An arginine at the end of a helix stands out in this site on a Paenibacillus transcriptional repressor: both chains of the starting antibody Fv meet it with acidic side chains.

Target: MAQSDLNQALQHIRSKNIPLTPQRYALLEYLYTRDSYTTVKDICDALNERYPHINATSVYSSLHVFKQLGLVRELAVNDTFLRYEAAICS

Starting Fv: VH: QVQLVQSGAEVKKPGSSVKVSCKASGGTFSNSSVSWVRQAPGQGLEWMGRINLGRGKANYAQKFQGRVTITADKSTSTAYMELSSLRSEDTAVYYCARDDVEDDSSGDDIFEIVWGQGTAVTVSS VL: DIQMTQSPSSLSASVGDRVTITCRASQSGYSLLSWYQQKPGKAPKLLIYAGSFLASGVPSRFSGSGSGTDFTLTITSLQPEDFATYYCQQEGLRIDTFGQGTKVEIK

Co-folded model of the target and the binder:
């Protein structure tokens, strides 16, 4: 299910002729293989081990792109804390 | 763009160590990771490990855990791979490879991977 | 560490042929799958990343497909410069693994 949803998201990106860097792929994969929503901090902590340049700013930028594409959903918690999850579910 | 220049060929005796350097020109040092990959004569590519240059932490393939040490020197933009307790089967060409990522103004990162020229290491009596 | 198995280990082909190389991972779910080309005496060259995305400057006759544990590299019209050894690579957040390689030789 998670792998199938990720493949559908990747096909969507390819159909738009949008380049996808390895680090943005890793972000998308991270979200699509989780059972629950997550935070920018958790994303940074998970991905920075492989991609040293990743910080909150770069993660927000990537999440913005994915949200515009309908691949990621943004959730507000207590009007203060944002959470993120995969938007494509099967 | 980033170029990687490795140290010259080495001939080593069994039981000794070798330390190969990989110097980068260009790019932002702490924004990348450096991997080490070797290739014995007539054989395939073998991933040894990678150092995260921002965090200074290395991860190693299980086969090399305990024998390989990967380090970096920010002041010289140089990564190092040291392999100890050398055996004849460690005879190989050793490559460094670095991902080079630049953030662009549109929010898309630019990605390249750059390889060093390789360093031949021969282990023989 | 994940194991990557390529098939076939070698093949012979003619210019213009369609060539298919497969790569199987021992586990699913954690792979940025890349394909590399290597010619004798040279460093490897990235062709495909994330399973199906062409690297800069790579001709469109190269394509990647597959997901989970099974991945395929296809060359749709083999050219003289394509005779080389091809490797798949699974890239994890911590550990990477190469396949054993597939040598494509002129028939």
């Amino acid at each position: 299910m998670a792998q199938s949803d990720l493949n559908q998201a990747l096909q969507h990106i390819r159909s738009k002729n949008i380049p996808l860097t390895p680090q943005r792929y890793a972000l998308l994969e991270y979200l699509y293989t989780r059972d629950s929503y997550t935070t920018v901090k958790d994303i940074c902590d998970a991905l920075n081990e492989r991609y040293p340049h990743i910080n909150a700013t770069s993660v927000y930028s990537s999440l913005h792109v994915f949200k515009q594409l309908g691949l990621v959903r943004e959730l507000a918690v207590n009007d203060t804390f944002l959470r993120y999850e995969a938007a494509i579910c099967s | 763009q980033v170029q990687l220049v490795q140290s010259g060929a080495e001939v080593k005796k069994p039981g000794s160590s070798v330390k190969v350097s990989c110097k980068a020109s260009g790019g932002t040092f702490s924004n990348s990771s450096v991997s080490w990959v070797r290739q014995a004569p007539g054989q395939g590519l073998e991933w040894m490990g990678r150092i995260n240059l921002g965090r200074g932490k290395a991860n190693y393939a299980q086969k090399f855990q305990g024998r390989v040490t990967i380090t970096a020197d920010k002041s010289t933009s140089t990564a190092y791979m040291e392999l100890s307790s050398l055996r004849s089967e460690d005879t190989a060409v050793y490559y460094c490879a670095r991902d080079d990522v630049e953030d662009d103004s549109s929010g898309d990162d630019i990605f390249e991977i750059v390889w060093g020229q390789g360093t031949a290491v021969t282990v023989s009596s | 560490d994940i194991q990557m198995t390529q098939s076939p280990s070698s093949l012979s082909a003619s210019v213009g042929d369609r060539v298919t190389i497969t790569c199987r991972a021992s586990q699913s779910g954690y792979s940025l799958l890349s394909w590399y080309q290597q010619k004798p005496g040279k460093a490897p060259k990235l062709l495909i990343y994330a399973g199906s995305f062409l690297a800069s400057g790579v001709p469109s006759r190269f394509s990647g497909s597959g997901s989970g544990t099974d991945f395929t590299l296809t060359i749709t019209s083999l050219q003289p410069e394509d005779f080389a050894t091809y490797y798949c690579q699974q890239e994890g957040l911590r550990i990477d693994t190469f396949g054993q390689g597939t040598k494509v030789e002129i028939k």

All structures and binding effects here are predictions, not measurements, and may be mistaken. Binder residues carry H: or L: for the heavy or light chain, numbered sequentially along each. Target residues, like that arginine, R50, have no prefix.

## Variant 1

H:D108N changes an aspartate grazing R24, and L:L32S a leucine lying against P22 and Y25. With both, the binder is predicted to hold the target more firmly, and this becomes the working design. The serine keeps Y25 and H:F111 gains Y51, perhaps because the smaller side chain lets the loops settle.

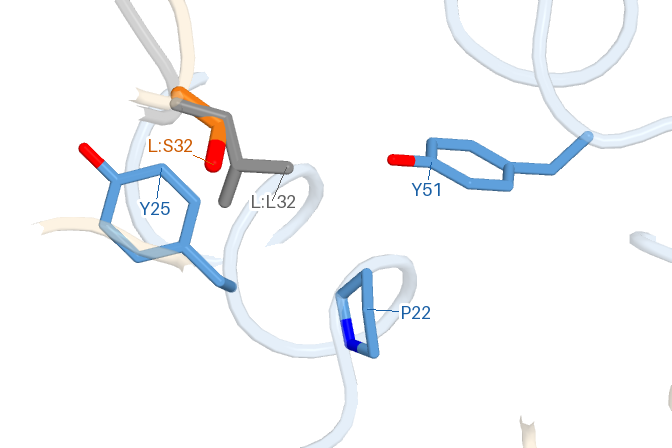
L:L32S beside P22, Y25 and Y51, with the old side chain gray, the new orange and target residues blue. In every panel, a dashed line is a polar contact in that particular model; a bond that most other predictions lack is treated as absent in the text.

## Variant 2

H:N31D alters a contact with H53, and L:Y30G removes a ring resting on E29. The pair is expected to weaken the complex and is dropped. The aspartate keeps H53, but glycine hardly reaches E29, so lost packing is the likelier cause.

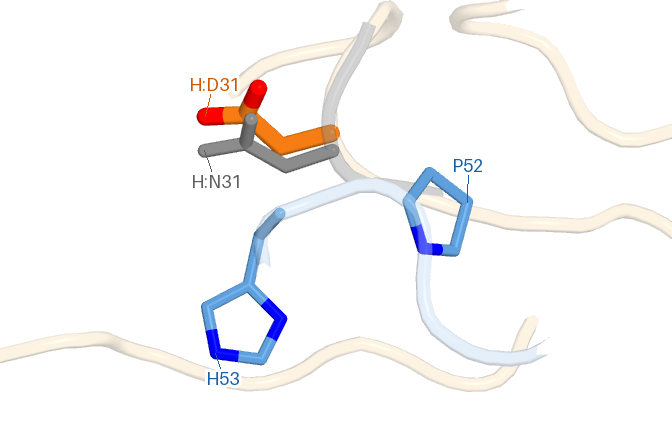
H:N31D beside P52 and H53.

## Variant 3

H:V101I enlarges a valine against H53, while L:F53N replaces a ring nestled among L10, I13, R14 and L20. The predicted outcome, against the working design, is a loss. Isoleucine retains H53, but asparagine only brushes L20, probably leaving that greasy patch uncovered.

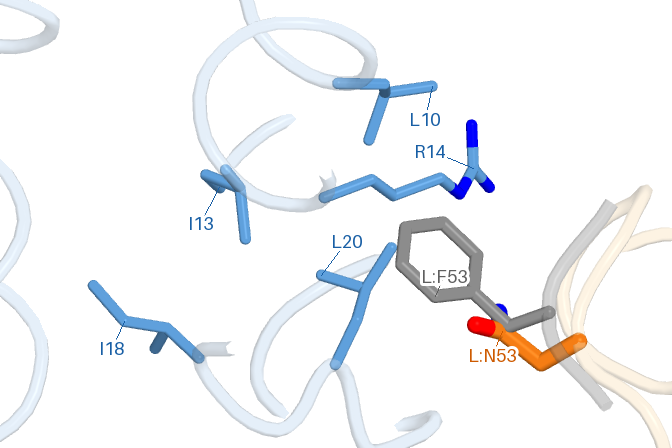
L:F53N among L10, I13, R14 and L20.

## Variant 4

H:R50Y replaces an arginine pressed against the like-charged target R50, H:V101D the valine on H53, and H:G107R a glycine skimming S61. The computed verdict: binding is much worse. No reliable pose emerges, so the contacts cannot explain why.

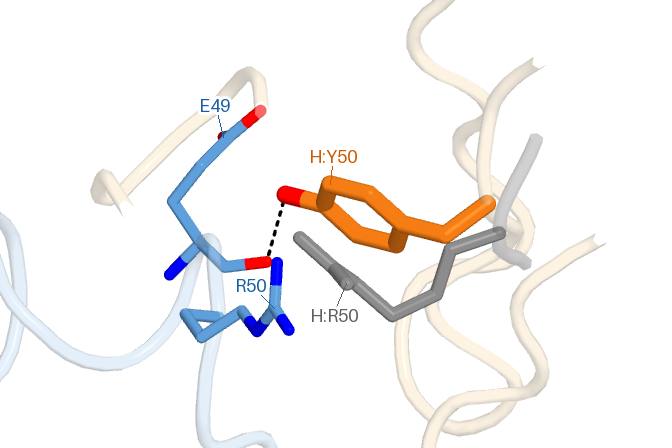
H:R50Y with target E49 and R50.

## Variant 5

H:S33A removes a hydrogen bond to the R50 backbone, H:D109E lengthens an aspartate loosely touching T21, Q23, H53 and S58, and L:Y30R replaces the ring on E29. The modelled binder now grips more firmly, and all three are kept.

Alanine rests on P52, glutamate hydrogen-bonds to H53, and arginine forms a salt bridge with E29 and a hydrogen bond to Y51. Longer reach and complementary charge may both contribute.

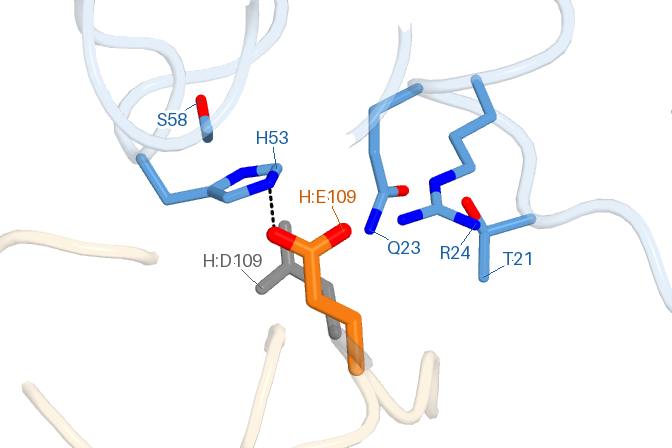
H:D109E near T21, Q23, H53 and S58.

## Variant 6

H:G54F fills out a glycine grazing P52, H:D99Y removes a salt bridge to R50, and L:S32G strips a serine lying on Y25. We should expect a weaker complex, so the working design stands. Phenylalanine covers P52, tyrosine reaches P22, Q23 and Y51, and glycine only skims Y25. The added packing apparently cannot repay the lost salt bridges, which include L:R30 to E29.

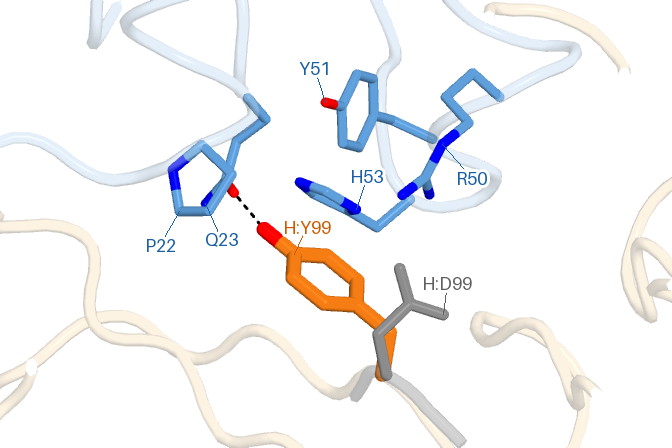
H:D99Y among P22, Q23, R50 and Y51.

## Variant 7

H:S32V changes a serine near P52, L:R30L the arginine bonded to E29 and Y51, and L:L93Y a leucine against R50. Relative to the working design, the prediction is a large loss. Valine stays marginal, tyrosine shifts to L47, and leucine scarcely meets E29 and T33. Loosening the hold on E29 and R50 together is a plausible cause.

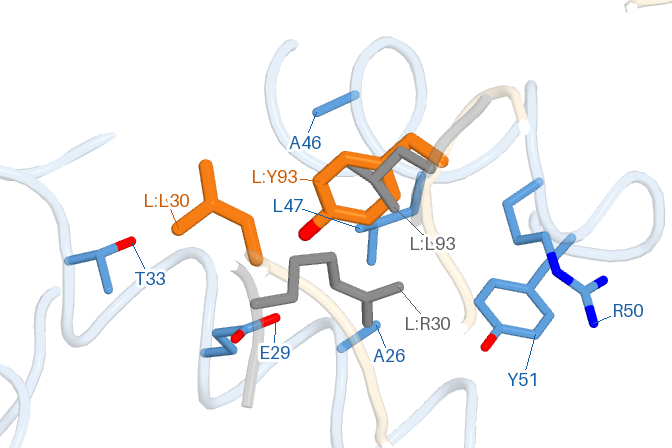
L:L93Y and L:R30L with E29, T33, L47 and R50.

## Variant 8

H:N31I replaces the asparagine on H53, and L:S52A a serine hydrogen-bonded to R14. The verdict on predicted binding: sharply worsened. Both new side chains lie against the same partners as before. The lost hydrogen bond may matter, but the contacts hardly explain so large a drop.

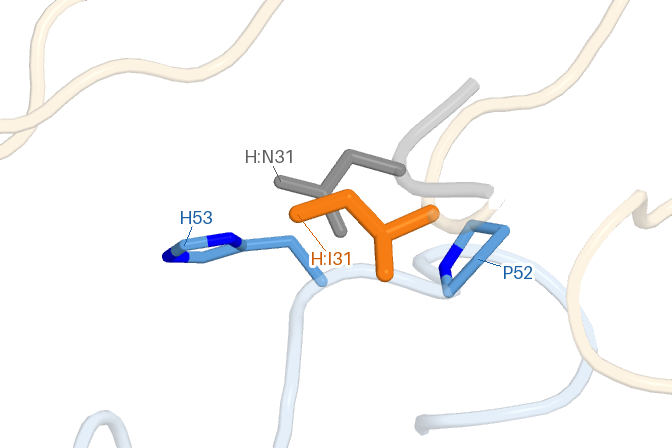
H:N31I beside P52 and H53.

## Variant 9

H:F111L removes the ring over T21 and P22, while L:S32D and L:A50T alter small residues against Y25. With these, the binder is computed to hold far less firmly. Its placement becomes uncertain, so lost aromatic packing and crowding at Y25 are only guesses.

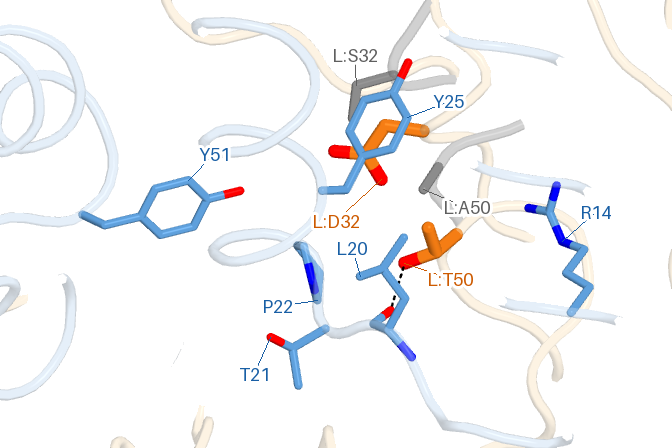
L:A50T and L:S32D near T21, P22 and Y25.

## Variant 10

H:N31I and L:S52A again alter the contacts with H53 and R14, now joined by L:G29I at a glycine with no lasting target contact. This set is expected to strengthen the complex and is carried forward.

H:I31 and L:A52 keep their partners, L:I29 merely brushes E29, and L:R30 gains Q3. H:R55 bonds to D45 and E49 as H:K57 and H:N59 release E49. Only L:G29I separates this from variant 8, so it makes the difference here, perhaps by restraining its loop.

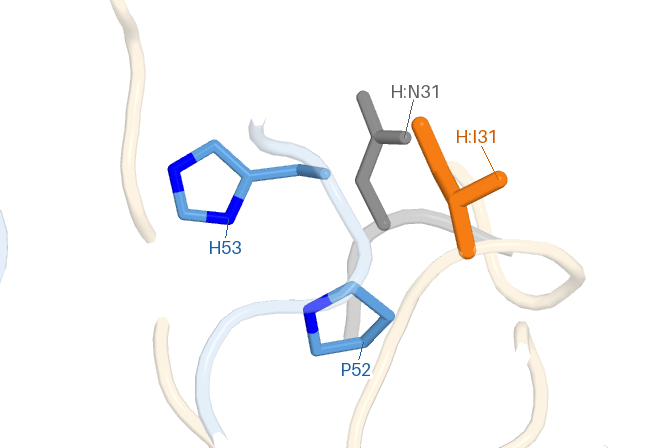
H:N31I beside P52 and H53, with the old binder laid onto the new pose.

## Variant 11

H:G54K extends the glycine near P52, and H:R55L replaces an arginine engaging the D45 backbone, N48 and E49. Compared with the working design, the predicted result is a wash, and neither is kept. Lysine hydrogen-bonds to N48 and lies along P52, while leucine leans on E49. The new bond may offset those surrendered.

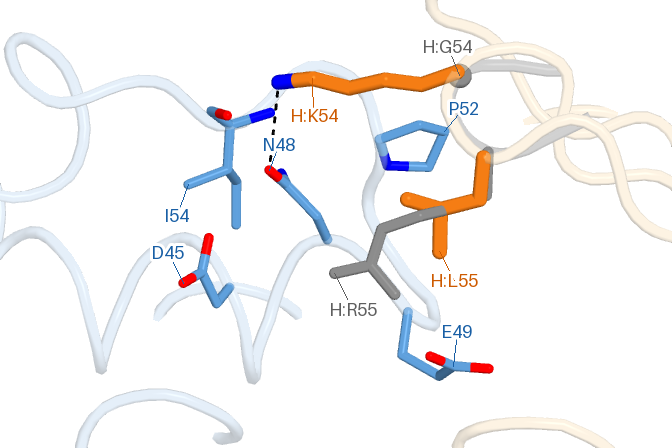
H:R55L and H:G54K near D45, N48, E49 and P52.

## Variant 12

L:G92D, L:L93V and L:R94S rewrite a stretch where glycine grazes R50, leucine covers E49 and R50, and arginine lies along E49. Modelled binding comes out far worse. There is no dependable pose to inspect, though shorter side chains and added negative charge could suit E49 poorly.

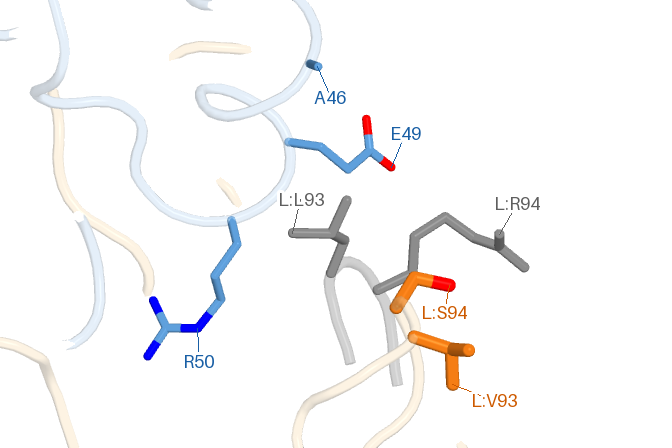
L:L93V and L:R94S near A46, E49 and R50, with the variant laid onto the earlier design's pose.

## Variant 13

H:G54K returns beside P52, L:R30M replaces the arginine spanning Q3, L6, E29 and T33, and L:E91V removes a glutamate now lacking a steady partner. With these, the predicted hold is firmer, giving a new working design.

Lysine again engages N48 and P52, this time with H:R55 intact. Methionine spreads over A2, Q3, L6 and E29, suggesting that packing can stand in for the salt bridge. Valine lightly touches R50 and Y51 and may avoid burying an idle charge. Their individual shares are unresolved.

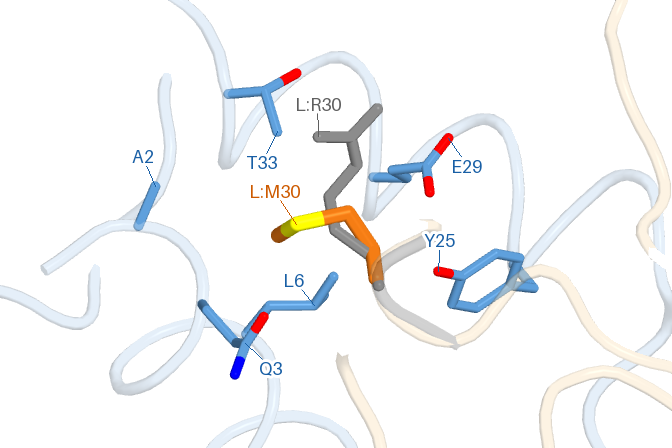
L:R30M among A2, Q3, L6 and E29.

## Variant 14

L:S31L changes a serine against Y25, L:S32D a serine now hydrogen-bonded to E29, and L:G92L the glycine near R50. The complex is expected to weaken greatly. L:L31 reaches L10 and Y25, and L:L92 brushes E29. Charge probably matters: L:D32 crowds the like-charged E29, and H:D99 loses its bridge to R50, although L:D96 gains one.

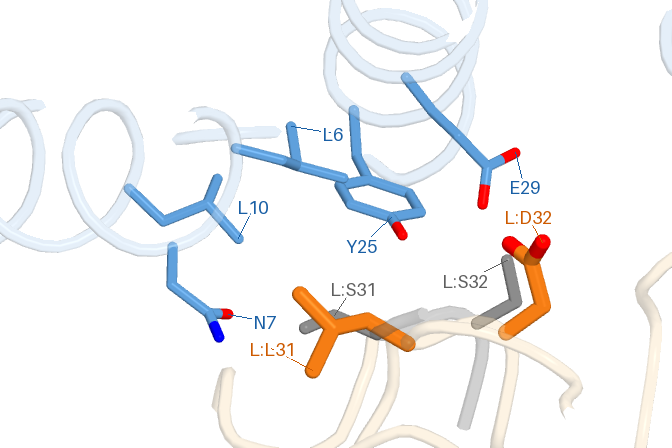
L:S31L and L:S32D near L10, Y25 and E29.

## Variant 15

H:I31L, H:A33S and L:S32G alter residues contacting H53, P52 and E29, respectively. The computed outcome is about level with the working design, which stays. Leucine keeps a backbone hydrogen bond to H53, serine still meets P52, and the glycine backbone bonds to Y25. Main-chain bonding may explain the tolerance.

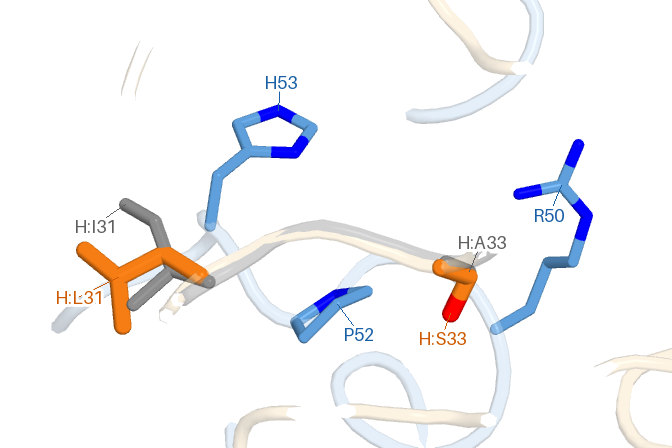
H:I31L and H:A33S beside R50, P52 and H53.

## Variant 16

H:V34I changes a valine with no stable target contact, and H:R55S removes the arginine on D45, N48 and E49. The predicted binding verdict: steady, and neither is adopted. Neither new residue engages the target, suggesting that the arginine's bonds are worth less than they look.

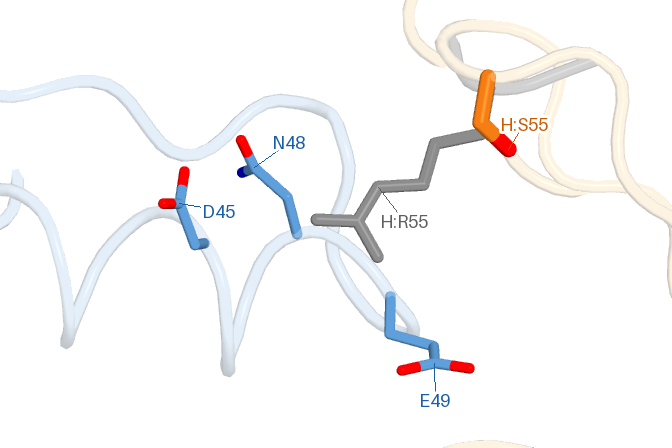
H:R55S near D45, N48 and E49.

## Variant 17

L:S28L removes a hydrogen bond to Q3, and L:F53L the ring among L10, I13, R14 and L20. With both, the modelled binder holds less firmly. L:L28 only skims Q3, and L:L53 retains just L20. As in variant 3, incomplete cover of the patch is a likely cost.

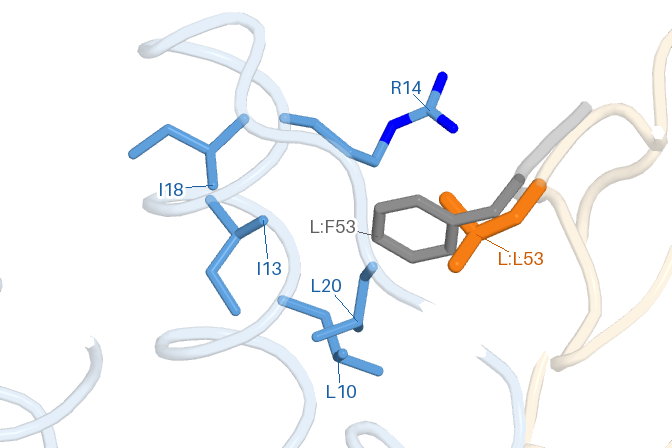
L:F53L among L10, I13, R14 and L20.

## What this target wants

The best design is variant 13, predicted to bind far better than the start. It carries H:N31I, H:S33A, H:G54K, H:D108N, H:D109E, L:G29I, L:Y30M, L:L32S, L:S52A and L:E91V.

Final Fv: VH: QVQLVQSGAEVKKPGSSVKVSCKASGGTFSISAVSWVRQAPGQGLEWMGRINLKRGKANYAQKFQGRVTITADKSTSTAYMELSSLRSEDTAVYYCARDDVEDDSSGNEIFEIVWGQGTAVTVSS VL: DIQMTQSPSSLSASVGDRVTITCRASQSIMSSLSWYQQKPGKAPKLLIYAGAFLASGVPSRFSGSGSGTDFTLTITSLQPEDFATYYCQQVGLRIDTFGQGTKVEIK

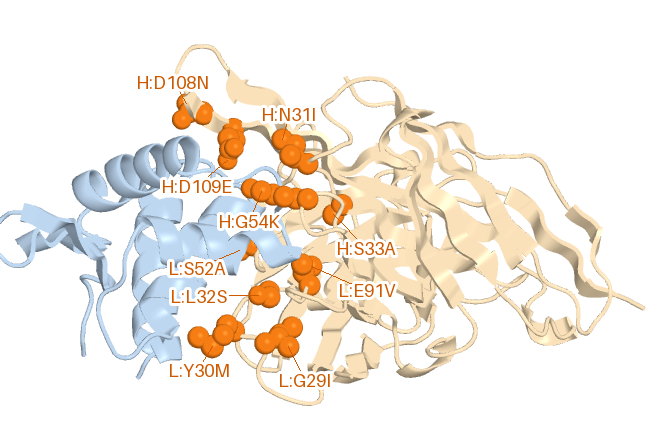
The final complex, with the target pale blue, the binder pale orange and side chains changed from the start as orange spheres.

The predictions favor a broad aromatic ring at L:F53 over L10, I13, R14 and L20, an acid at H:D99 facing R50, and a long side chain such as L:M30 across Q3, L6 and E29, with L:I29 beside it. They favor small residues at L:S32 and H:A33, and polar reach at H:K54 and H:E109. The best design also preserves H:F111 on T21 and P22, and L:L93 and L:R94 on E49, whereas H:R55 appears replaceable.

Because mutations came in groups, most of these preferences are inferences. On that footing, avoid an acid in place of L:S32 near E29, smaller substitutes for L:F53, wholesale changes from L:G92 to L:R94, and trading the H:D99 salt bridge for bulk.